Side-chain replacements in a minibinder against an ester cyclase

The target was an ester cyclase from a Chloroflexota bacterium.

Target sequence: MISKEAMHRVILEHVQAENDNARERVLATYSRHSPVFDDVPSGARYTGGDEIVNNYRHLWDGFPALKREITRWTFGDDSVVIELTLSGKHVGMNRGVPASGRQLELRVIAHFQFDDEGRIQQETAYYDALTFTRQLGIARDTAPTARH

Starting binder: EEKVFSVKTLKKFLREKGAKLLAKLPDGRIVEIDPSAFADDVFEFKATDGNVKLSPKGDVSKDEVSFFLQFLNFFFELFLSALKN

Predicted complex (target, then binder):
Amino acid sequence: MISKEAMHRVILEHVQAENDNARERVLATYSRHSPVFDDVPSGARYTGGDEIVNNYRHLWDGFPALKREITRWTFGDDSVVIELTLSGKHVGMNRGVPASGRQLELRVIAHFQFDDEGRIQQETAYYDALTFTRQLGIARDTAPTARH
Amino acid sequence: EEKVFSVKTLKKFLREKGAKLLAKLPDGRIVEIDPSAFADDVFEFKATDGNVKLSPKGDVSKDEVSFFLQFLNFFFELFLSALKN
Repeated sequence: MISKEAMHRVILEHVQAENDNARERVLATYSRHSPVFDDVPSGARYTGGDEIVNNYRHLWDGFPALKREITRWTFGDDSVVIELTLSGKHVGMNRGVPASGRQLELRVIAHFQFDDEGRIQQETAYYDALTFTRQLGIARDTAPTARH
Repeated sequence: EEKVFSVKTLKKFLREKGAKLLAKLPDGRIVEIDPSAFADDVFEFKATDGNVKLSPKGDVSKDEVSFFLQFLNFFFELFLSALKN
């Protein structure tokens, strides 16, 4: 089936295309047949190239200089897991949240399943929702101490 | 009875009542939510018996705003704190 070397090359291109804000190159790494991006913490599931591309548009509207750095690789038979850091400054409208000027520094785990043609059938993303909302200034800690 | 707040009017209400907008996480932790993080022309807050929902205003496309609706309404449990007085 697909080799680990081939999966490695596809994921490197996928992440590089994301860092270049190159939506056509990102889409080219996905399956031709109903690809999926599943954003677990938000509950958003994007099916098909049009929905996936529109999601990148929203993301880049809010964070035009968003960068991903892969920090760890784990290979399965037809899947890859990467650990990465996602960083960028919030300088535009992000889905109804105005630019905060805040820096996003988020650790992400992404699971990639491949199709028989060597393209990404599904990417599933995991990250800490509370960290994300804290960094954007939406959430903050309550005062932890009330003595009885 | 349901009460509808803009971002601006909710901030005023919270200040006047000495209350906070809070979110309970699935693991039981409680954090404070800043209503001013949301665009006033995009979102509103609907409160019923202290329970709160984030809602899109009027004709705002659900696709444009569903991300935070799901975070705040489904994953977090929003509510108003008890009055201090």

All structures and binding outcomes here were predicted from models, not measured.

The first candidate was F71L, in the binder's second helix, where F71 lay against target P41, S42, A129, F132 and T133. It was predicted to stabilize the complex and became the baseline, the design to beat. Leucine only grazed most of that patch, so added contact did not explain the gain; perhaps the ring had been crowded.

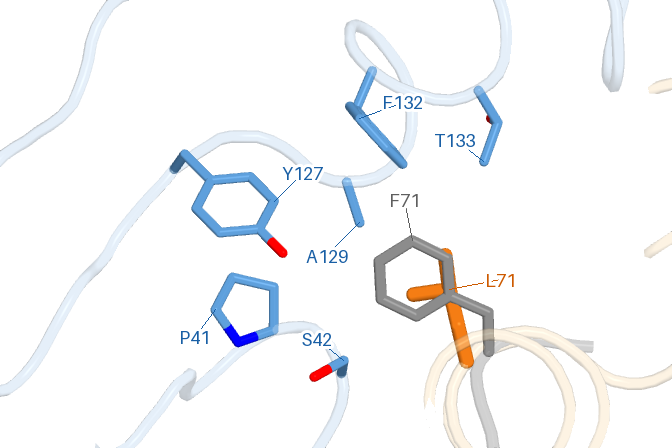
F71L beside target P41, S42, A129 and T133, with the old side chain gray, the new one orange and target residues blue. In every panel, a dashed line is a polar contact in that particular model; the text counts only contacts that most of the models share.

V42S changed a binder loop valine that rested on target G96. The calculation disfavored it. Serine scarcely reached G96, suggesting that a larger, nonpolar side chain covered this glycine better.

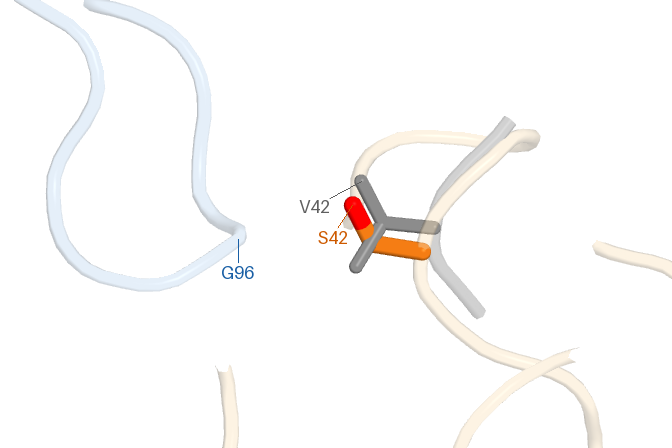
V42S beside target G96.

Next came L22T+A39N+Q70D+F75Y. On the target, binder L22 had brushed T142, A39 had contacted G96 and P98, Q70 had hydrogen-bonded to the A44 backbone, and F75 had touched A129. The set was computed to be unfavorable. N39 kept alanine's contacts and Y75 added target P41, but the A44 bond and binder V42's packing were lost, either of which may have mattered.

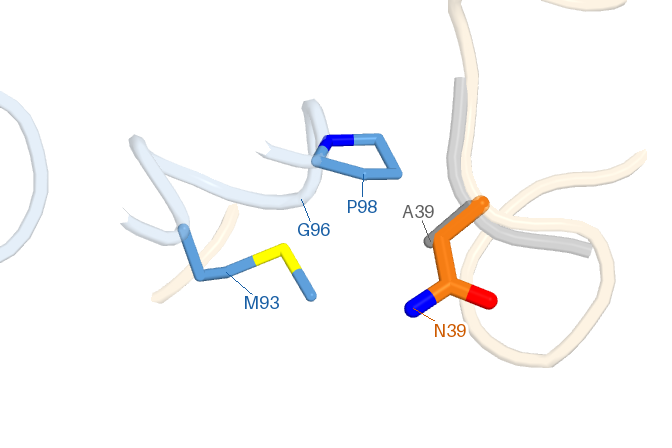
A39N near target M93, G96 and P98.

I30V shortened a residue in the binder's third strand that lightly touched target T142. Predicted stability was essentially unchanged, and isoleucine stayed. V30 made a backbone hydrogen bond to T142, an interaction that need not depend on the side chain.

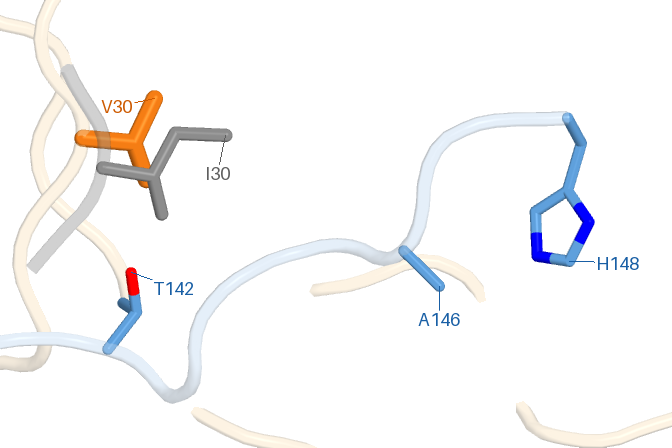
I30V near target T142, A146 and H148.

D34N+D63E+E64Y+F68Y altered a loop and the second helix. Binder D34 had paired backbones with target I138, D63 had no steady partner, E64 had engaged target R57 and H58, and F68 had nestled among target N94, R95, V97, F132 and I138. The candidate was favored by the calculation, and all four replacements joined the baseline.

N34 kept the backbone bond, and E63 gained a salt bridge and a backbone hydrogen bond with target R95. Y64 gave up the salt bridge to target R57 but lay against H58 and R95, with a backbone bond to the latter. Y68 retained the ring's packing and added a hydrogen bond to target N94. Better polar pairing around N94 and R95 probably helped, though no single replacement could be credited.

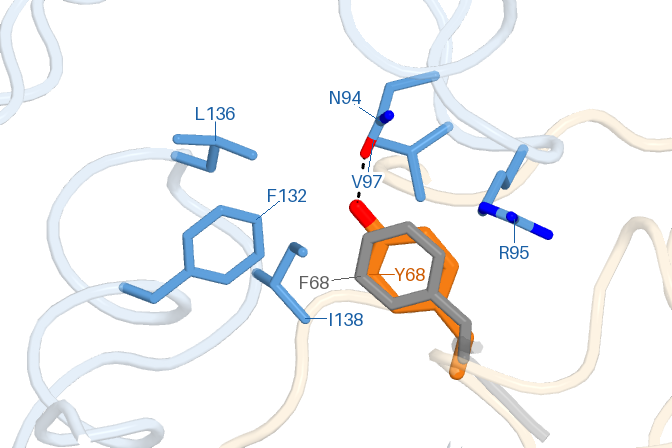
F68Y among target N94, R95, V97, F132 and I138.

I33V+E63Y+F67L+F75I changed binder residues that met, respectively, target A139, R95, the S42 and F132 patch, and, faintly, A129. It was predicted to destabilize the complex greatly. Y63 moved to target Y46, V33 left A139 and I75 had no steady contact, while L67 kept its partners. Losing the R95 salt bridge while shrinking several nonpolar side chains was a plausible cause.

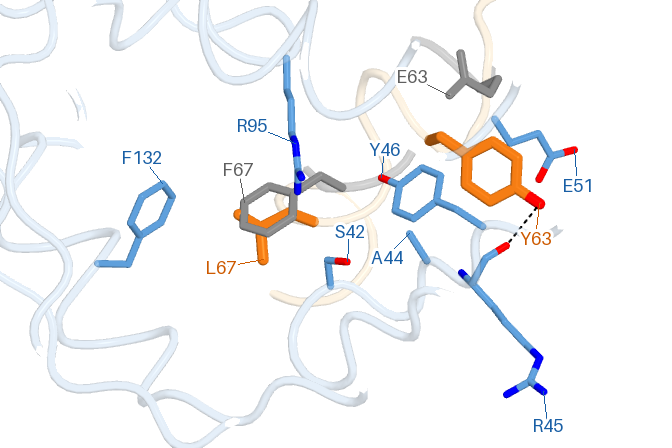
F67L+E63Y near target S42, Y46, R95 and F132.

E32S replaced a third-strand glutamate that held target R140 through a backbone hydrogen bond, packing and a salt bridge. It was strongly disfavored by the calculation. Serine kept only the backbone bond; elsewhere, the backbone bonds to target R95 and binder F76's contact with target T133 disappeared. This lone replacement suggested that glutamate's reach and charge helped anchor the wider interface.

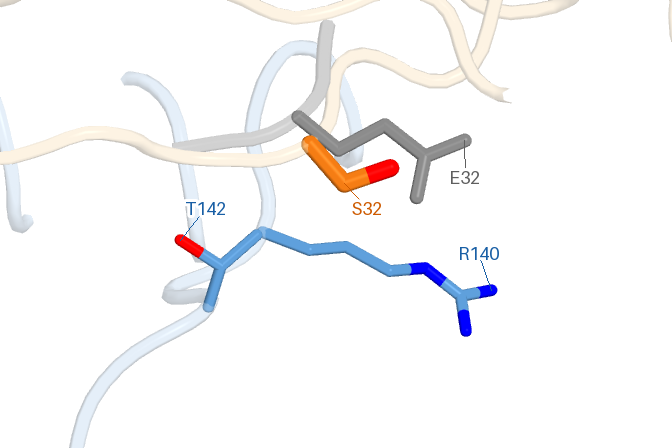
E32S beside target R140 and T142.

In L22I+I30Q+E32L+L71H, the old L22 and I30 had met target T142, E32 had paired with target R140, and L71 had leaned on target T133. The result was computed to be highly unfavorable. The binder could not be placed reliably, leaving no new contacts to read, though losing E32 again was a reasonable suspect.

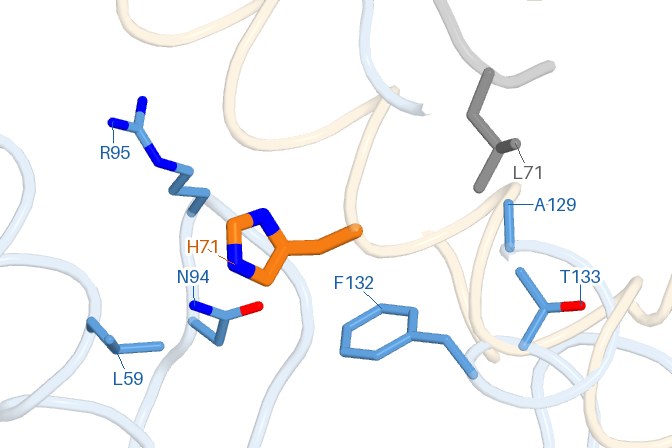
L71H overlaid on the baseline pose, near target A129, F132 and T133.

G28T+A39V+F43G+L71V followed. G28 had no steady partner, A39 and F43 had both met target G96, and L71 had touched target T133. The calculation disfavored this heavily. No trustworthy arrangement emerged; removing a strand's aromatic side chain while adding branched residues elsewhere may have disturbed the binder's own shape.

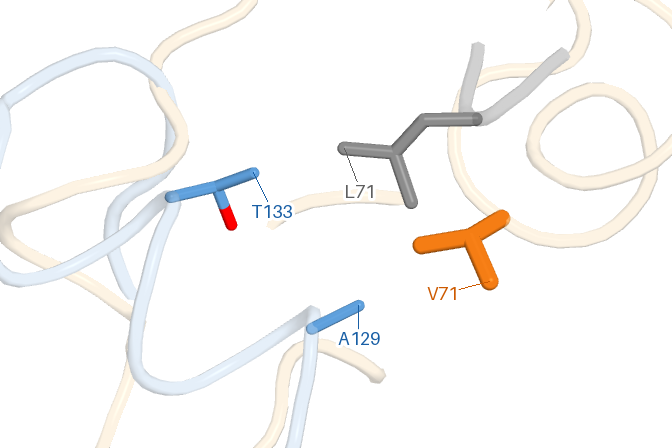
L71V overlaid on the baseline pose, near target A129 and T133.

F43L+S66R changed the fourth-strand ring resting on target G96 and a helix serine that skimmed target R95. It was predicted to destabilize the complex markedly. L43 hardly reached G96, R66 found no steady partner, and the backbone bonds to R95 were lost. Poorer coverage of the glycine or repulsion between the arginines could have been responsible.

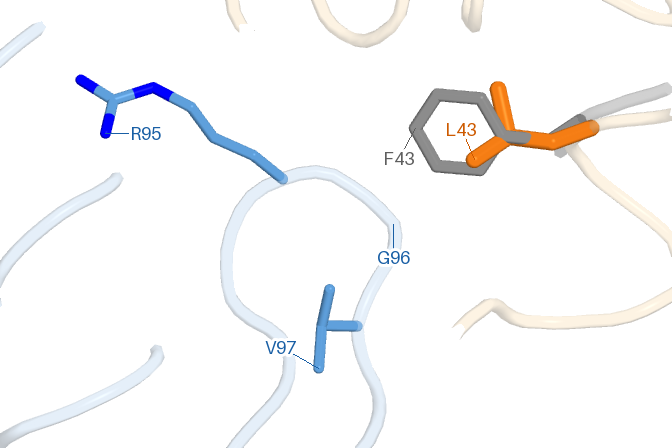
F43L near target R95, G96 and V97.

L22V+Y64F trimmed a second-strand leucine that brushed target T142 and removed the hydroxyl from the tyrosine against target H58 and R95. The pair was computed to be very unfavorable. The modelled placement was too uncertain for contacts to explain why.

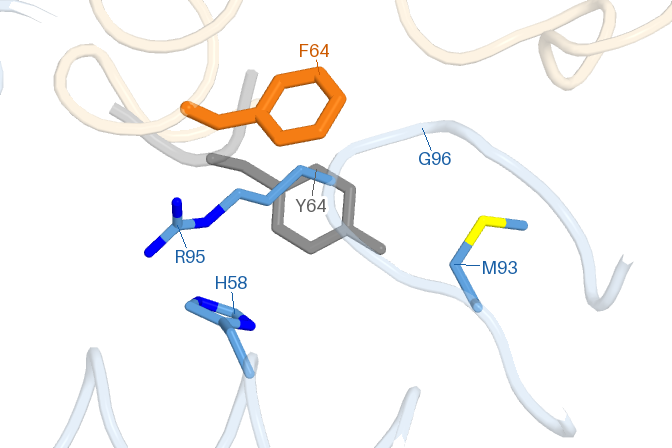
Y64F near target H58, R95 and G96.

In K24E+V31Y+E32Y+F76I, K24 had lacked a steady contact, while V31, E32 and F76 together had covered target L130, T133 and R140. The calculation strongly disfavored the candidate. It yielded no dependable binding geometry, consistent with a need for E32, although the other replacements could have contributed.

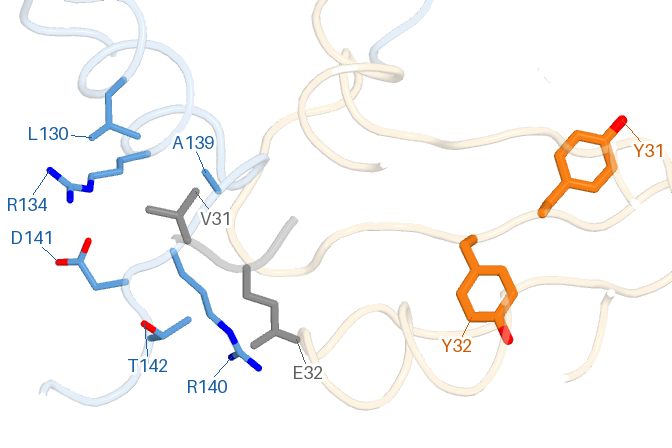
V31Y+E32Y overlaid on the baseline pose, near target L130, R134 and R140.

E1M+V31F+V65A+Y68F changed the binder's free first residue, valines touching target L130 and, lightly, R95, and the tyrosine bonded to target N94. It was predicted to destabilize the complex. F31 gained target R134, R140 and D141, but F68 lacked the N94 bond, and binder E63 and Y64 lost their polar links to R95. The extra packing apparently did not repay those losses.

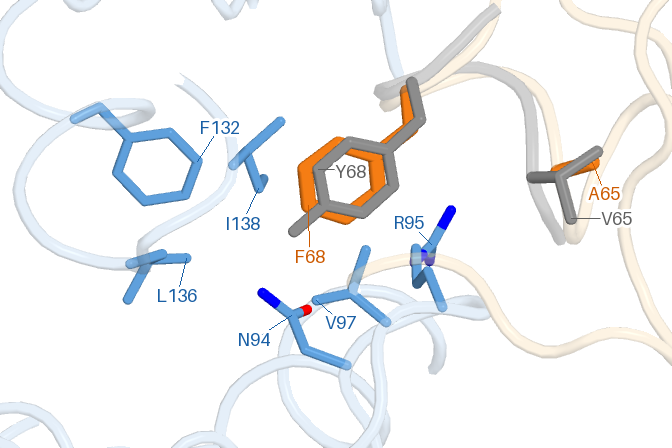
Y68F+V65A near target N94, R95, V97 and F132.

Y64F+F75M revisited the tyrosine on target H58 and R95, along with a helix ring that grazed target A129. It was computed to be about neutral and was not kept. F64 lay against target H58, R95 and G96, and M75 reached target P41 and S42. The hydroxyl thus seemed dispensable, casting suspicion on L22V in the earlier pair, unless methionine compensated here.

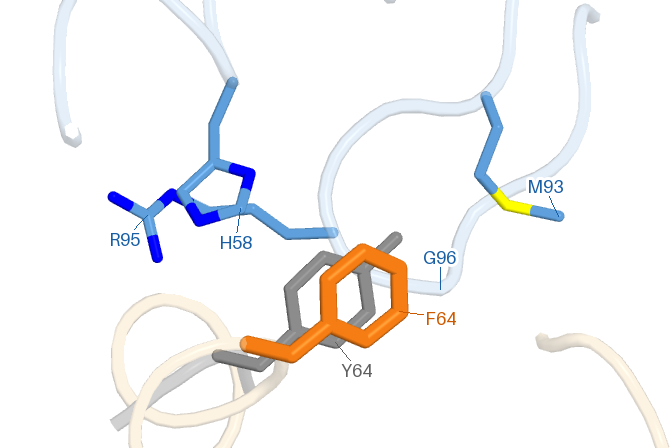
Y64F beside target H58, M93, R95 and G96.

A37E+F76N replaced binder loop residues, the alanine against target I138 and the phenylalanine against target L130 and T133. It was predicted to destabilize the complex severely. No reliable placement was found; polar side chains probably suited these largely nonpolar partners poorly.

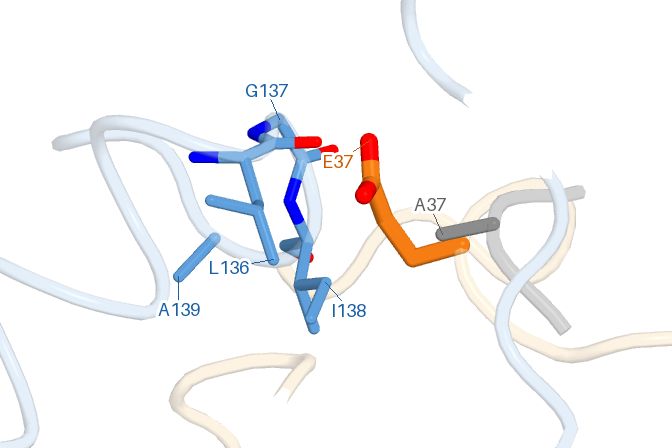
A37E overlaid on the baseline pose, near target G137 and I138.

A23G+F74N changed second-strand and second-helix residues, neither in steady contact with the target. The pair was favored by the calculation and became the baseline. Neither new residue engaged the target either. Elsewhere, binder E63 traded its salt bridge with target R95 for a hydrogen bond to H58, L71 gained target F132, and Y64 lost its backbone bond to R95. The benefit may have been indirect; the contacts did not settle it.

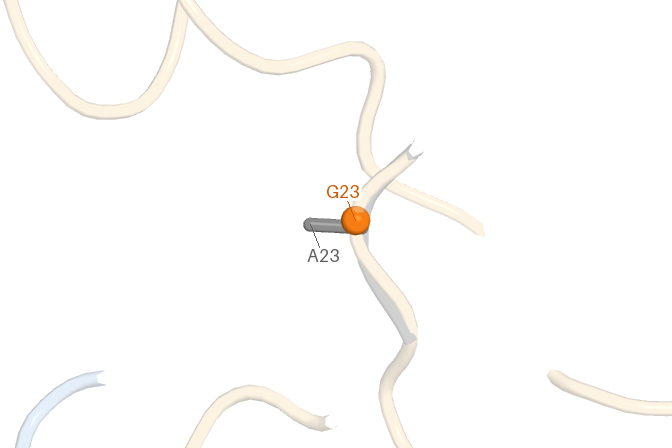
A23G, with no target residue close enough to draw.

In V31Y+N34F+F67R+L72W, V31 and L72 had only skimmed the target, N34 had hydrogen-bonded to target G137 and I138, and F67 had rested on target S42, R95 and F132. The set was computed to be highly unfavorable. The binder shifted, none of the new residues held a contact, and binder E32, F38 and V42 lost packing. Added bulk, or a positive charge beside R95, may have dislodged it.

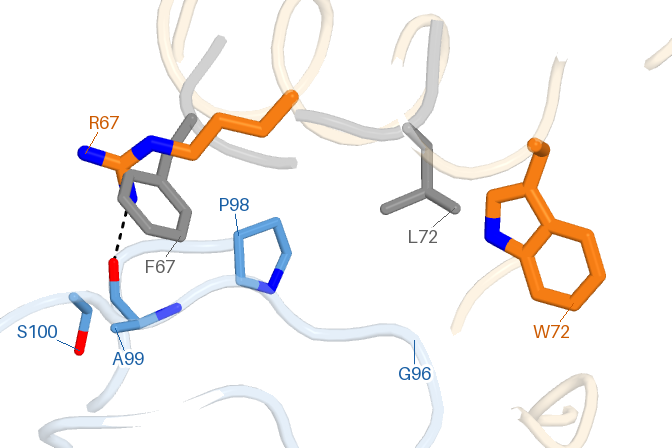
F67R+L72W with the old binder overlaid on the new pose, near target G96, P98, A99 and S100.

V42S+Y64I replaced the valine on target G96 and the tyrosine that lay against target H58 and R95 and bonded to G96's backbone. The calculation disfavored it sharply, and the binder's position was unresolved. V42S alone had cost less on an earlier baseline, so losing the aromatic ring probably added to the damage.

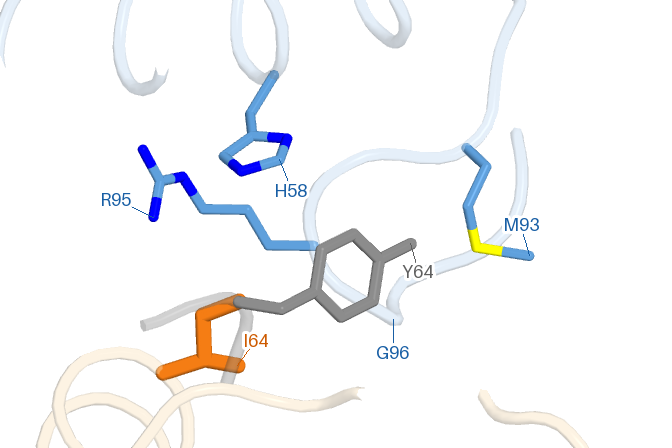
Y64I overlaid on the baseline pose, near target H58, R95 and G96.

The best design carried A23G+D34N+D63E+E64Y+F68Y+F71L+F74N. It was computed to be far more favorable than the start, with a confidently modelled interface.

Final binder: EEKVFSVKTLKKFLREKGAKLLGKLPDGRIVEINPSAFADDVFEFKATDGNVKLSPKGDVSKEYVSFYLQLLNNFFELFLSALKN

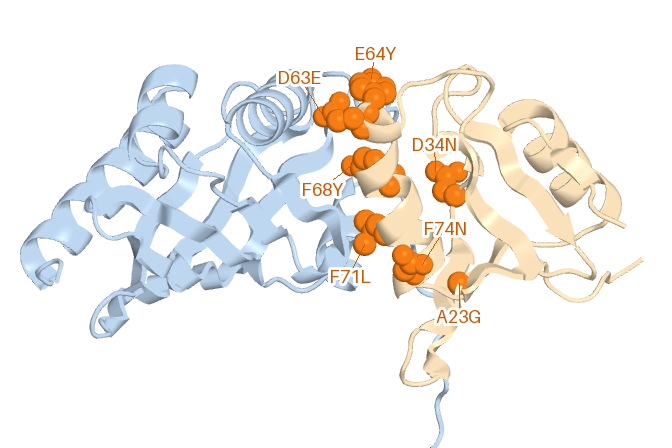
The final complex, with the target pale blue, the binder pale orange and side chains that differ from the start as orange spheres.

Overall, the predictions favored a binder that gripped two target loops. Along target G137 to T142, they favored backbone hydrogen bonds from binder positions 30, 32 and 34 and, most clearly, a glutamate at 32 facing target R140. Around target G96, they favored a backbone bond from binder A39 and nonpolar cover from V42 and probably F43.

In the binder's second helix, the preferred pattern was glutamate at 63, aromatic rings at 64 and 67, tyrosine at 68 bonding to target N94, and leucine over phenylalanine at 71, though only that leucine was tested alone. The predictions argued against serine at binder positions 32 or 42. Less certainly, because the replacements came in groups, they also argued against altering binder L22, placing polar residues at 37 or 76, or putting arginine at 66 or 67 near target R95.